# Designing a minibinder against a Catenulispora NifU family protein

The target is a NifU family protein from Catenulispora, and the sequence used here may represent just one domain of it. The binder is a helical minibinder of 76 residues. All structures and changes in binding described here are predictions, with none measured in the laboratory.

Target sequence: MDGTDEMDRLVEVGERIERVLEGGDPSRPVARDEARDLVRLVTDLYGAGLQRLLALVDEAGALHDALLSRIADDPLVGSLLLVHGLHPDSVERRVAVALEELRPQLERHDVTVEAEVRDDAAVRLRVVGASGCASTSEALVDGVRAAVEAAAPEAVVEVETARADSGTFIPLESLMPGLRPGSAPEAPGRSAADASCCTGPKTPTRNAVPA

Starting binder sequence: PEVTEEEKREFLRLLREVYERARKSPDRGLKALRRLREFIKRVKKRAPGSKGGMVRYMQLQLLVAYLVIIFMIIQQ

Modelled complex:
Amino acid sequence: MDGTDEMDRLVEVGERIERVLEGGDPSRPVARDEARDLVRLVTDLYGAGLQRLLALVDEAGALHDALLSRIADDPLVGSLLLVHGLHPDSVERRVAVALEELRPQLERHDVTVEAEVRDDAAVRLRVVGASGCASTSEALVDGVRAAVEAAAPEAVVEVETARADSGTFIPLESLMPGLRPGSAPEAPGRSAADASCCTGPKTPTRNAVPA
Amino acid sequence: PEVTEEEKREFLRLLREVYERARKSPDRGLKALRRLREFIKRVKKRAPGSKGGMVRYMQLQLLVAYLVIIFMIIQQ
């Protein structure tokens, strides 16, 4: 049992806000709309305060690039800046920061992510080397997508996966679990056909006995 | 007890669904967010001694998702 924990309290606050924003009674849409308007107004007021805080720090000569980056890169504070339209970074930089924070897990699975940001409106993610079983690869892709979605809520995120040697290697089986990064060249059949994660090797024909 | 790999995968799936649903409408996002919150509560109850900060990480991502949904609501 945790004692009083600031994170637990913030989650409780979020739950209470959620109930207000949902509105409990669909026959009373005016009350929900009024609650959402109040949230907008309070958000605008706090955003003006936050903007003034940053301006005062900057006027004092204390908002140097390293400090600003630490503030903007914090998951919670950075998201607050986004909500208020005060985040200093482009979509491209926010995506890069989010992917850098995932780097330990990406490296653990021998995966790289290539991001292309188009006009700050679309982010295309190319996940290269997504190996392991299908459920592990799907989870990694889900995590990458979620991190980028959180960092760039104004952009549409598209994700594609690519084999580590795409275009010159095995078809879909190269994405199956059991393909090891840096392992020996792919065998003609499949490395264990990555059991349950993808369609296994093509079923041989009993009547095609070449030798 | 620790957070299991299955719980980590389910967390990521639920988190992805929050953002997918929220892009369709804030109301759908809030429903997905409730499922994520309830899942995190169950994980925390089952693994209260998780020391690696995995539950704290999940809670942080939940708060960020709340903020993203608020962002989408105030943009209307």
């Amino acid at each position: 049992m945790d004692g009083t924990d600031e994170m637990d309290r913030l989650v409780e606050v979020g739950e209470r806000i959620e109930r207000v924003l949902e509105g409990g009674d669909p026959s009373r849409p005016v009350a929900r709309d009024e609650a959402r308007d109040l949230v907008r107004l309070v958000t605008d007021l706090y955003g003006a305060g936050l903007q003034r805080l940053l301006a005062l720090v900057d006027e004092a000569g204390a908002l140097h690039d390293a400090l600003l980056s630490r503030i903007a890169d914090d998951p919670l504070v950075g998201s607050l800046l986004l909500v208020h339209g005060l985040h200093p970074d482009s979509v491209e930089r926010r995506v890069a920061v989010a992917l850098e924070e995932l780097r330990p897990q990406l490296e653990r699975h021998d995966v790289t992510v290539e991001a292309e940001v188009r006009d700050d409106a679309a982010v295309r993610l190319r996940v290269v080397g997504a190996s392991g079983c299908a459920s592990t690869s799907e989870a990694l892709v889900d995590g990458v997508r979620a991190a980028v979605e959180a960092a760039a809520p104004e952009a549409v995120v598209e994700v594609e996966t690519a084999r580590a040697d795409s275009g010159t290697f095995i078809p879909l089986e190269s994405l199956m679990p059991g393909l090891r990064p840096g392992s020996a060249p792919e065998a003609p059949g499949r490395s264990a056909a990555d059991a349950s994660c993808c369609t296994g090797p093509k079923t041989p024909t009993r009547n095609a006995v070449p030798a | 007890p620790e957070v299991t790999e299955e719980e980590k995968r389910e967390f990521l799936r639920l988190l992805r669904e929050v953002y997918e649903r929220a892009r369709k409408s804030p109301d759908r996002g809030l429903k997905a967010l409730r499922r994520l919150r309830e899942f995190i509560k169950r994980v925390k109850k089952r693994a209260p001694g998780s020391k690696g900060g995995m539950v704290r990480y999940m809670q942080l991502q939940l708060l960020v998702a709340y903020l993203v949904i608020i962002f989408m609501i105030i943009q209307q």

The site is mostly helical. Binder helix 1 lies along the target's A139 to A150 stretch and reaches the loop at P153 to A155. Helix 2 faces a row of charged target residues, including D8, E15, E18, E22, R32 and R36. Helix 3 rests on a more nonpolar surface that includes the target's M7, L10, V11, L21, P75, L80 and V83. Each trial makes one or two swaps in the working design, meaning the best binder so far, and is judged against it.

## Trial 1: E5D

Binder E5, early in helix 1, has no stable contact with the target. The predicted verdict on shortening it to aspartate is a roughly equivalent binder, and the swap is not kept.

D5 hydrogen bonds to the backbone of target S191 but also sits near the like charge of target D194. These effects may cancel, or contacts with this probably flexible tail may count for little.

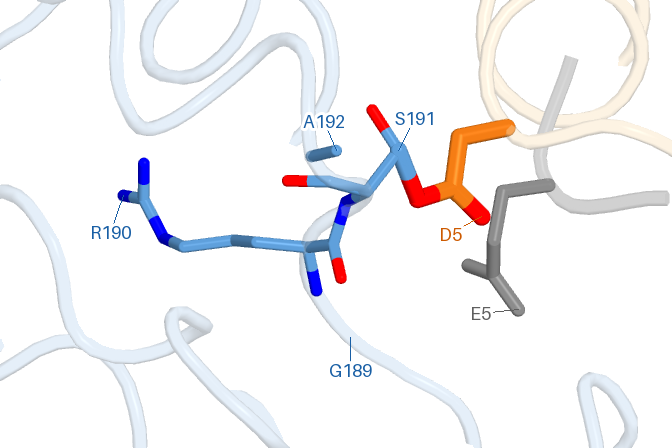
E5D beside target G189, R190, S191 and A192, with the old side chain gray, the new one orange and target residues blue, as in all the close-ups. The close-ups each come from a single predicted structure, whose polar contacts are dashed; only those that persist from model to model count as bonds in the text.

## Trial 2: Y66H and I73E

In helix 3, binder Y66 lies against target G14 and E18, while I73 touches target L21 and R36 and makes a backbone hydrogen bond to R40. With both swaps, predicted binding deteriorates relative to the working design, which stays as it is.

H66 keeps the tyrosine's neighbors and adds target I17. E73 forms a salt bridge with target R36 but leaves L21, and binder L63 loses target M7. An exposed salt bridge may be poor compensation for nonpolar packing, although either swap could be responsible.

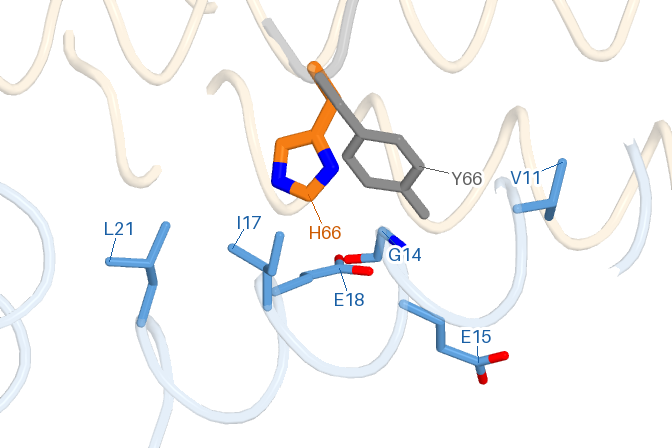
Y66H among target V11, G14, E15, I17, E18 and L21.

## Trial 3: Y19I

Binder Y19, in helix 1, covers target A146, E149 and A150. Given isoleucine here, the binder is expected to bind far less strongly, and the swap is dropped.

The variant cannot be placed on the target with confidence, so its contacts are unknown. Small alanines leave room for a broad ring to lie against the target helix, and a shorter, branched side chain probably cannot cover the same surface.

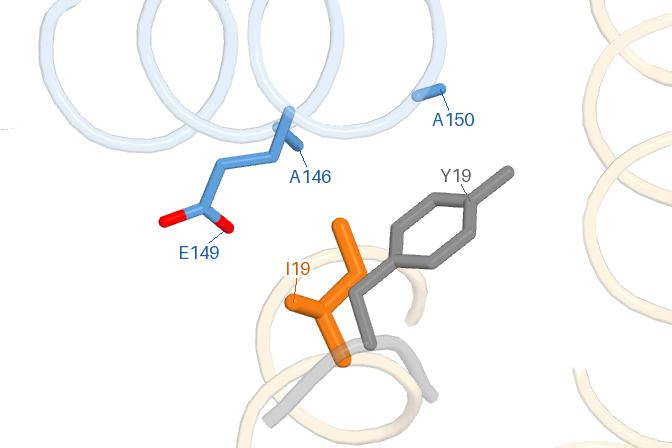
Y19I with target A146, E149 and A150.

## Trial 4: Y19D

The same binder tyrosine, resting on target A146, E149 and A150, now becomes aspartate. If this swap is made, the binder is predicted to bind much worse, so Y19 stays.

Again no reliable binding arrangement emerges. Aspartate would bring a negative charge near target E149, but uncharged isoleucine also fares badly. Loss of the ring is the simpler explanation for both.

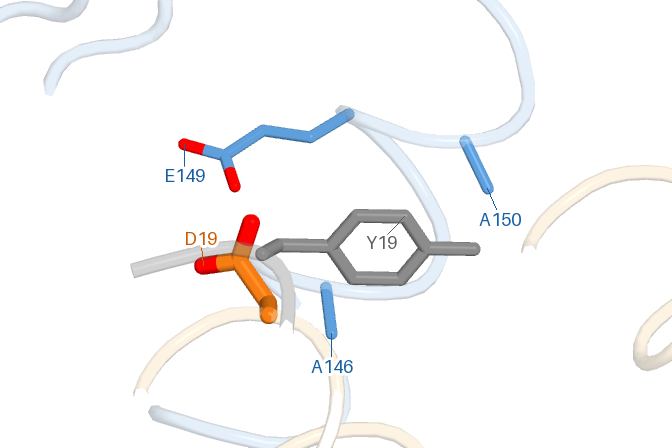
Y19D with target A146, E149 and A150.

## Trial 5: R23I and R56I

Binder R23, in helix 1, forms a salt bridge with target E149 and hydrogen bonds to the backbone of P153 and A155. Binder R56, in helix 3, only grazes target M7. Replacing both with isoleucine makes the modelled binding far worse, and neither swap is kept.

The variant's position on the target is uncertain. Isoleucine can reproduce none of R23's polar interactions, making that swap the likelier cause, but the pair does not separate their effects.

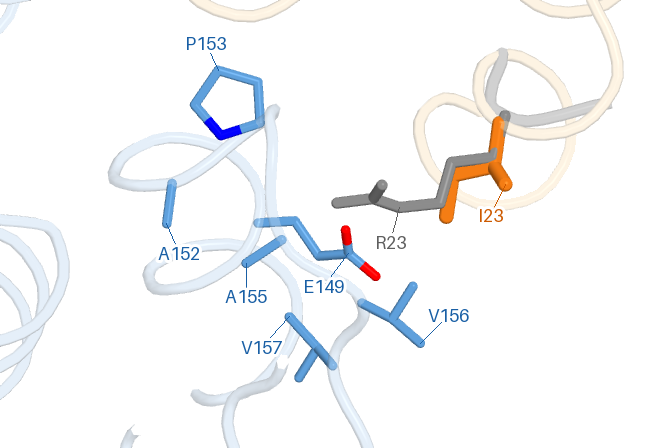
R23I, with the variant laid onto the earlier design's pose, near target E149, A152, P153, A155, V156 and V157.

## Trial 6: L12K and R13E

In helix 1, binder L12 sits against target G143, and R13 brushes target D142. In the prediction, these swaps appear to compromise binding, and both are discarded.

Neither new residue holds a contact, and the binder shifts. Binder R9 and L15 leave target A139 and A146, and R16 loses its salt bridge to target D142. New contacts form elsewhere, including binder I70 with target I17 and L21. Lysine may suit the exposed glycine surface poorly, and glutamate may be repelled by target D142. Either could loosen helix 1.

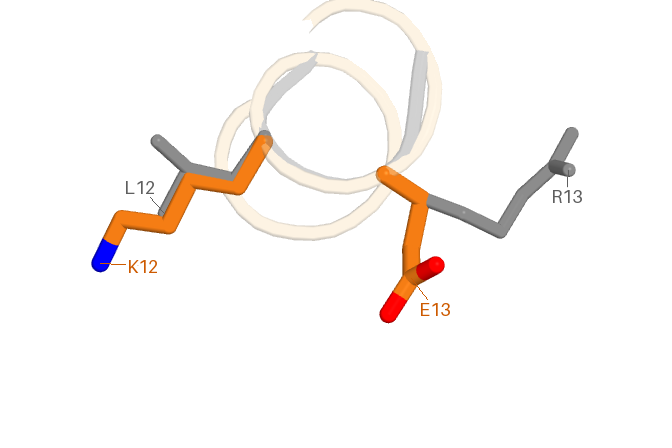
L12K and R13E, with the old binder laid onto the new pose and no target residue near enough to draw.

## Trial 7: L60M

Binder L60, in helix 3, packs against target M7 and P75. The computed verdict on methionine here is an improved binder, and this variant becomes the working design.

M60 keeps both contacts and also reaches target L76. Its longer, unbranched side chain probably fits further into this nonpolar patch. Binder R34 also gains a backbone hydrogen bond with target E18, but that appears with the neutral E5D too and is a less convincing explanation.

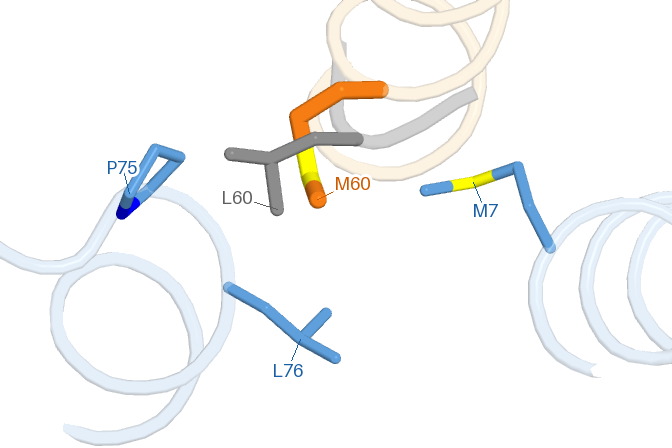
L60M against target M7, P75 and L76.

## Trial 8: M72Y

Binder M72, near the end of helix 3, touches target P153. With tyrosine in its place, predicted binding improves over the working design, and M72Y joins L60M.

Y72 still lies against the proline and adds a hydrogen bond to its backbone. Aromatic rings pack well on proline, so the combination plausibly explains the gain. Other contacts also rearrange: binder Y66, for example, gains target I17 while losing G14 and a hydrogen bond to E18.

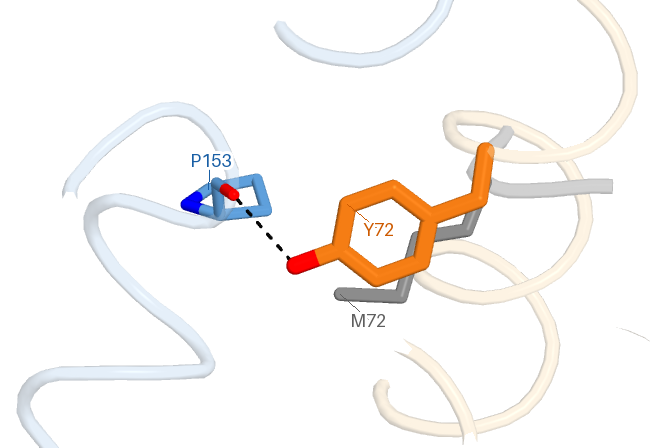
M72Y beside target P153.

## Trial 9: Q59K

Binder Q59, in helix 3, lies across target M7 and V11 and hydrogen bonds to D8. With lysine here, the binder is expected to bind about as strongly, and Q59 is retained.

K59 preserves the packing and turns the hydrogen bond into a salt bridge. Target D8 already pairs with binder K44 in the starting design, so another positive partner may add little.

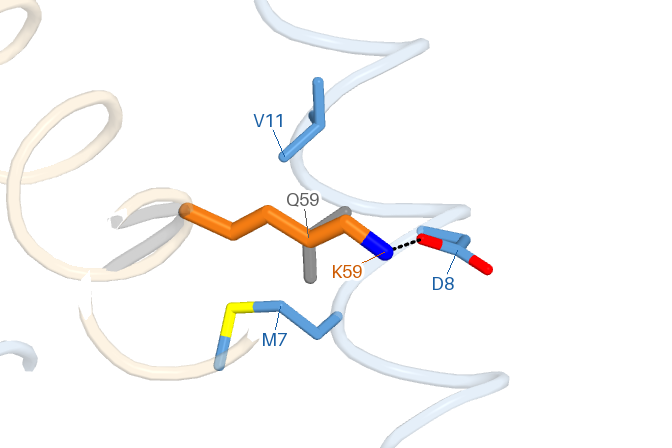
Q59K with target M7, D8 and V11.

## Trial 10: R13M and E20D

In helix 1, binder R13 makes only glancing contact with target D142, and E20 has no lasting partner. If both swaps are made, the binder is predicted to bind about equally well, and the working design is unchanged.

M13 is just as marginal as the arginine, while D20 sits near the like charge of target E149. Both positions seem peripheral. The positive charge at 13 looks dispensable, though this does not show that the glutamate in trial 6 is harmless.

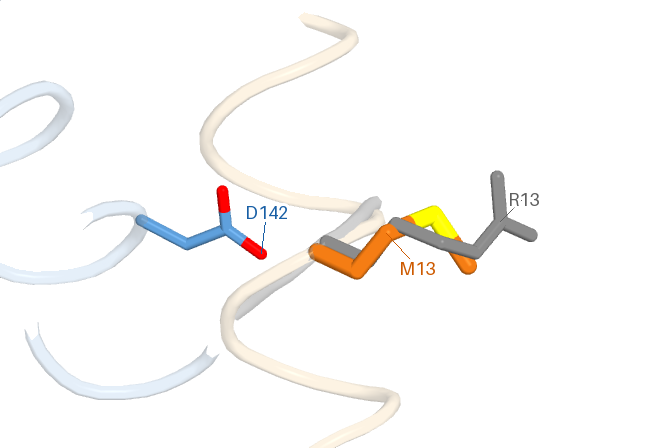
R13M near target D142.

## Trial 11: Y19I and R37H

Binder Y19 covers target A146, E149 and A150, while R37, in helix 2, lies against target E15 and forms salt bridges with E15 and E18. The two swaps make the binder's computed binding far worse, and both are set aside.

I19 touches target E149 and A150 but misses A146. H37 rests on target V11 and E15 without either salt bridge, and binder L63 loses target M7. Y19I alone causes a large predicted loss in trial 3, so it could account for this one. The separate cost of R37H remains unknown.

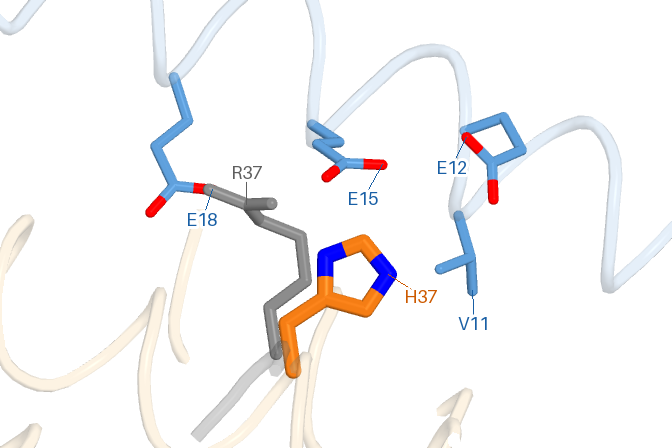
R37H among target V11, E12, E15 and E18.

## Trial 12: Y66L and I74R

In helix 3, binder Y66 now contacts target I17 and E18, and I74 touches target T43. In the model, the pair appears to boost binding, and both swaps enter the working design.

L66 settles against target G14 and I17. R74 keeps the packing on target T43, hydrogen bonds to it and to the backbone of V83, and forms a salt bridge with D44. Meanwhile binder L62, L63 and I70 lose target V11, M7 and V39, respectively. Arginine's reach into polar groups is an attractive explanation, but leucine's fit may also contribute, and neither swap is tested alone.

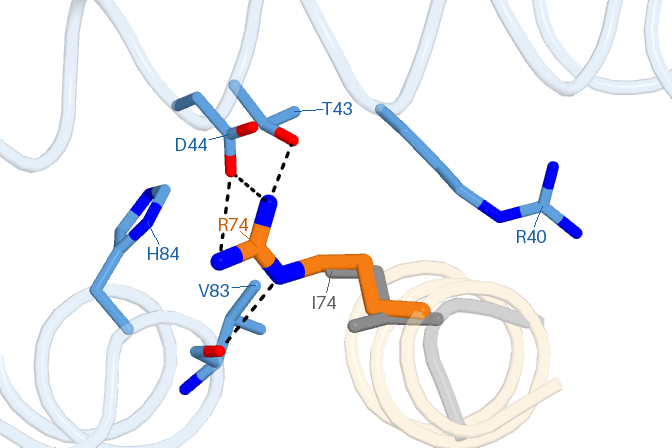
I74R with target R40, T43, D44, V83 and H84.

## Trial 13: D27Y and I73Y

Binder D27, in helix 2, forms salt bridges with target R32 and R36. Binder I73 packs against target L21, R36 and R40, with a backbone hydrogen bond to R40. The predicted verdict on tyrosine at both positions is a severely impaired binder, and the swaps are not kept.

Y27 loses the salt bridges and only skims target E22 and R36. Y73 retains target L21 and R36 but loses R40, and binder R74 no longer packs against target T43. Lost charge pairing and a poorly fitting ring are both plausible causes.

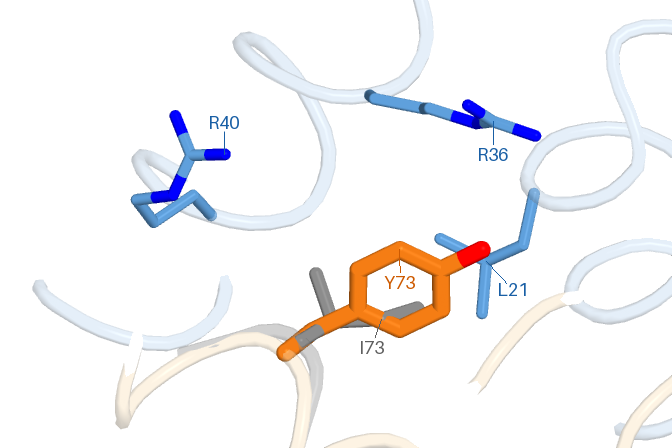
I73Y beside target L21, R36 and R40.

## Trial 14: G52H

Binder G52 lies in the loop before helix 3 and makes no consistent target contact. With histidine here, predicted binding is essentially unchanged, and the working design keeps glycine.

H52 makes light contact with target T4, which binder K51 now touches too, and binder R74 gains a hydrogen bond to the backbone of target R40. The loop is probably too far toward the rim for its new contacts to matter much.

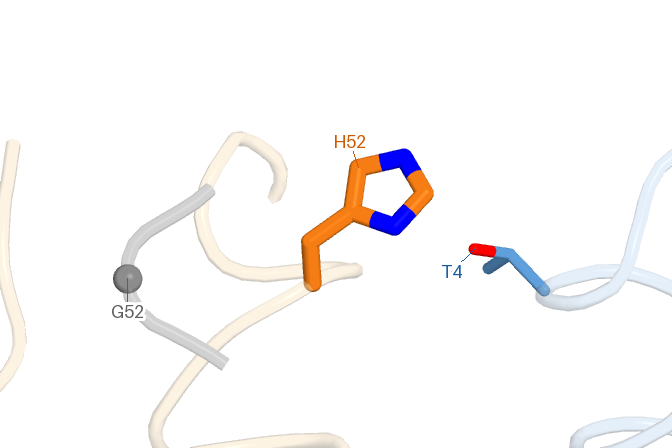
G52H near target T4, with the old binder laid onto the new pose.

## Trial 15: L33M

Binder L33, in helix 2, rests against target E18. With methionine here, the binder is expected to bind just about as strongly, so L33 stays.

M33 touches the same glutamate and nothing new. Unlike at position 60, the extra reach seems to find no further nonpolar surface.

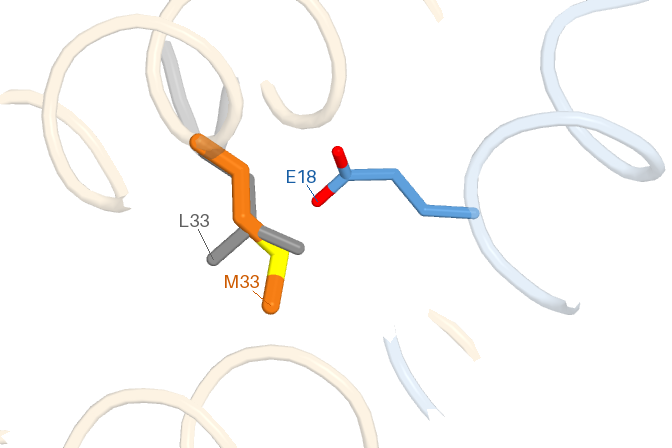
L33M against target E18.

## The final design

The best design overall comes from trial 12 and carries L60M, Y66L, M72Y and I74R, all in helix 3. It is predicted to bind far better than the starting binder, and its interface is modelled with confidence.

Final binder sequence: PEVTEEEKREFLRLLREVYERARKSPDRGLKALRRLREFIKRVKKRAPGSKGGMVRYMQMQLLVALLVIIFYIRQQ

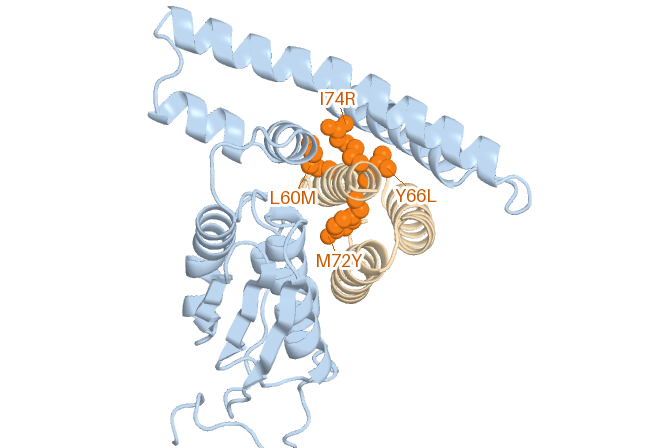
The whole final complex, with the target pale blue, the binder pale orange and side chains that differ from the start shown as orange spheres.

## What this target wants from a binder

On helix 1, the predictions favor tyrosine at binder position 19, over target A146, E149 and A150. They also support keeping R23 for target E149 and the nearby backbone, and L12 against target G143, though that evidence comes from paired swaps. On helix 2, the modelled interface relies on complementary charges, with binder D27 facing target R32 and R36, and R34, R37, K41 and K44 facing the target's acidic row.

On helix 3, the predictions favor methionine at 60 for the patch of target M7, P75 and L76, and tyrosine at 72 for target P153. Leucine at 66 and arginine at 74 are favored as a pair, the first on target G14 and I17, the second at target T43, D44 and V83. Isoleucine remains the safest choice at 73, against target L21.

The predictions argue most clearly against replacing the ring at binder position 19 with isoleucine or aspartate. They also disfavor the pairs that put charge at 12 or 73, or remove it from 23 or 27. The swaps tried at 5, 33, 52 and 59, and R13M with E20D, offer little predicted gain, even where they add a hydrogen bond or salt bridge.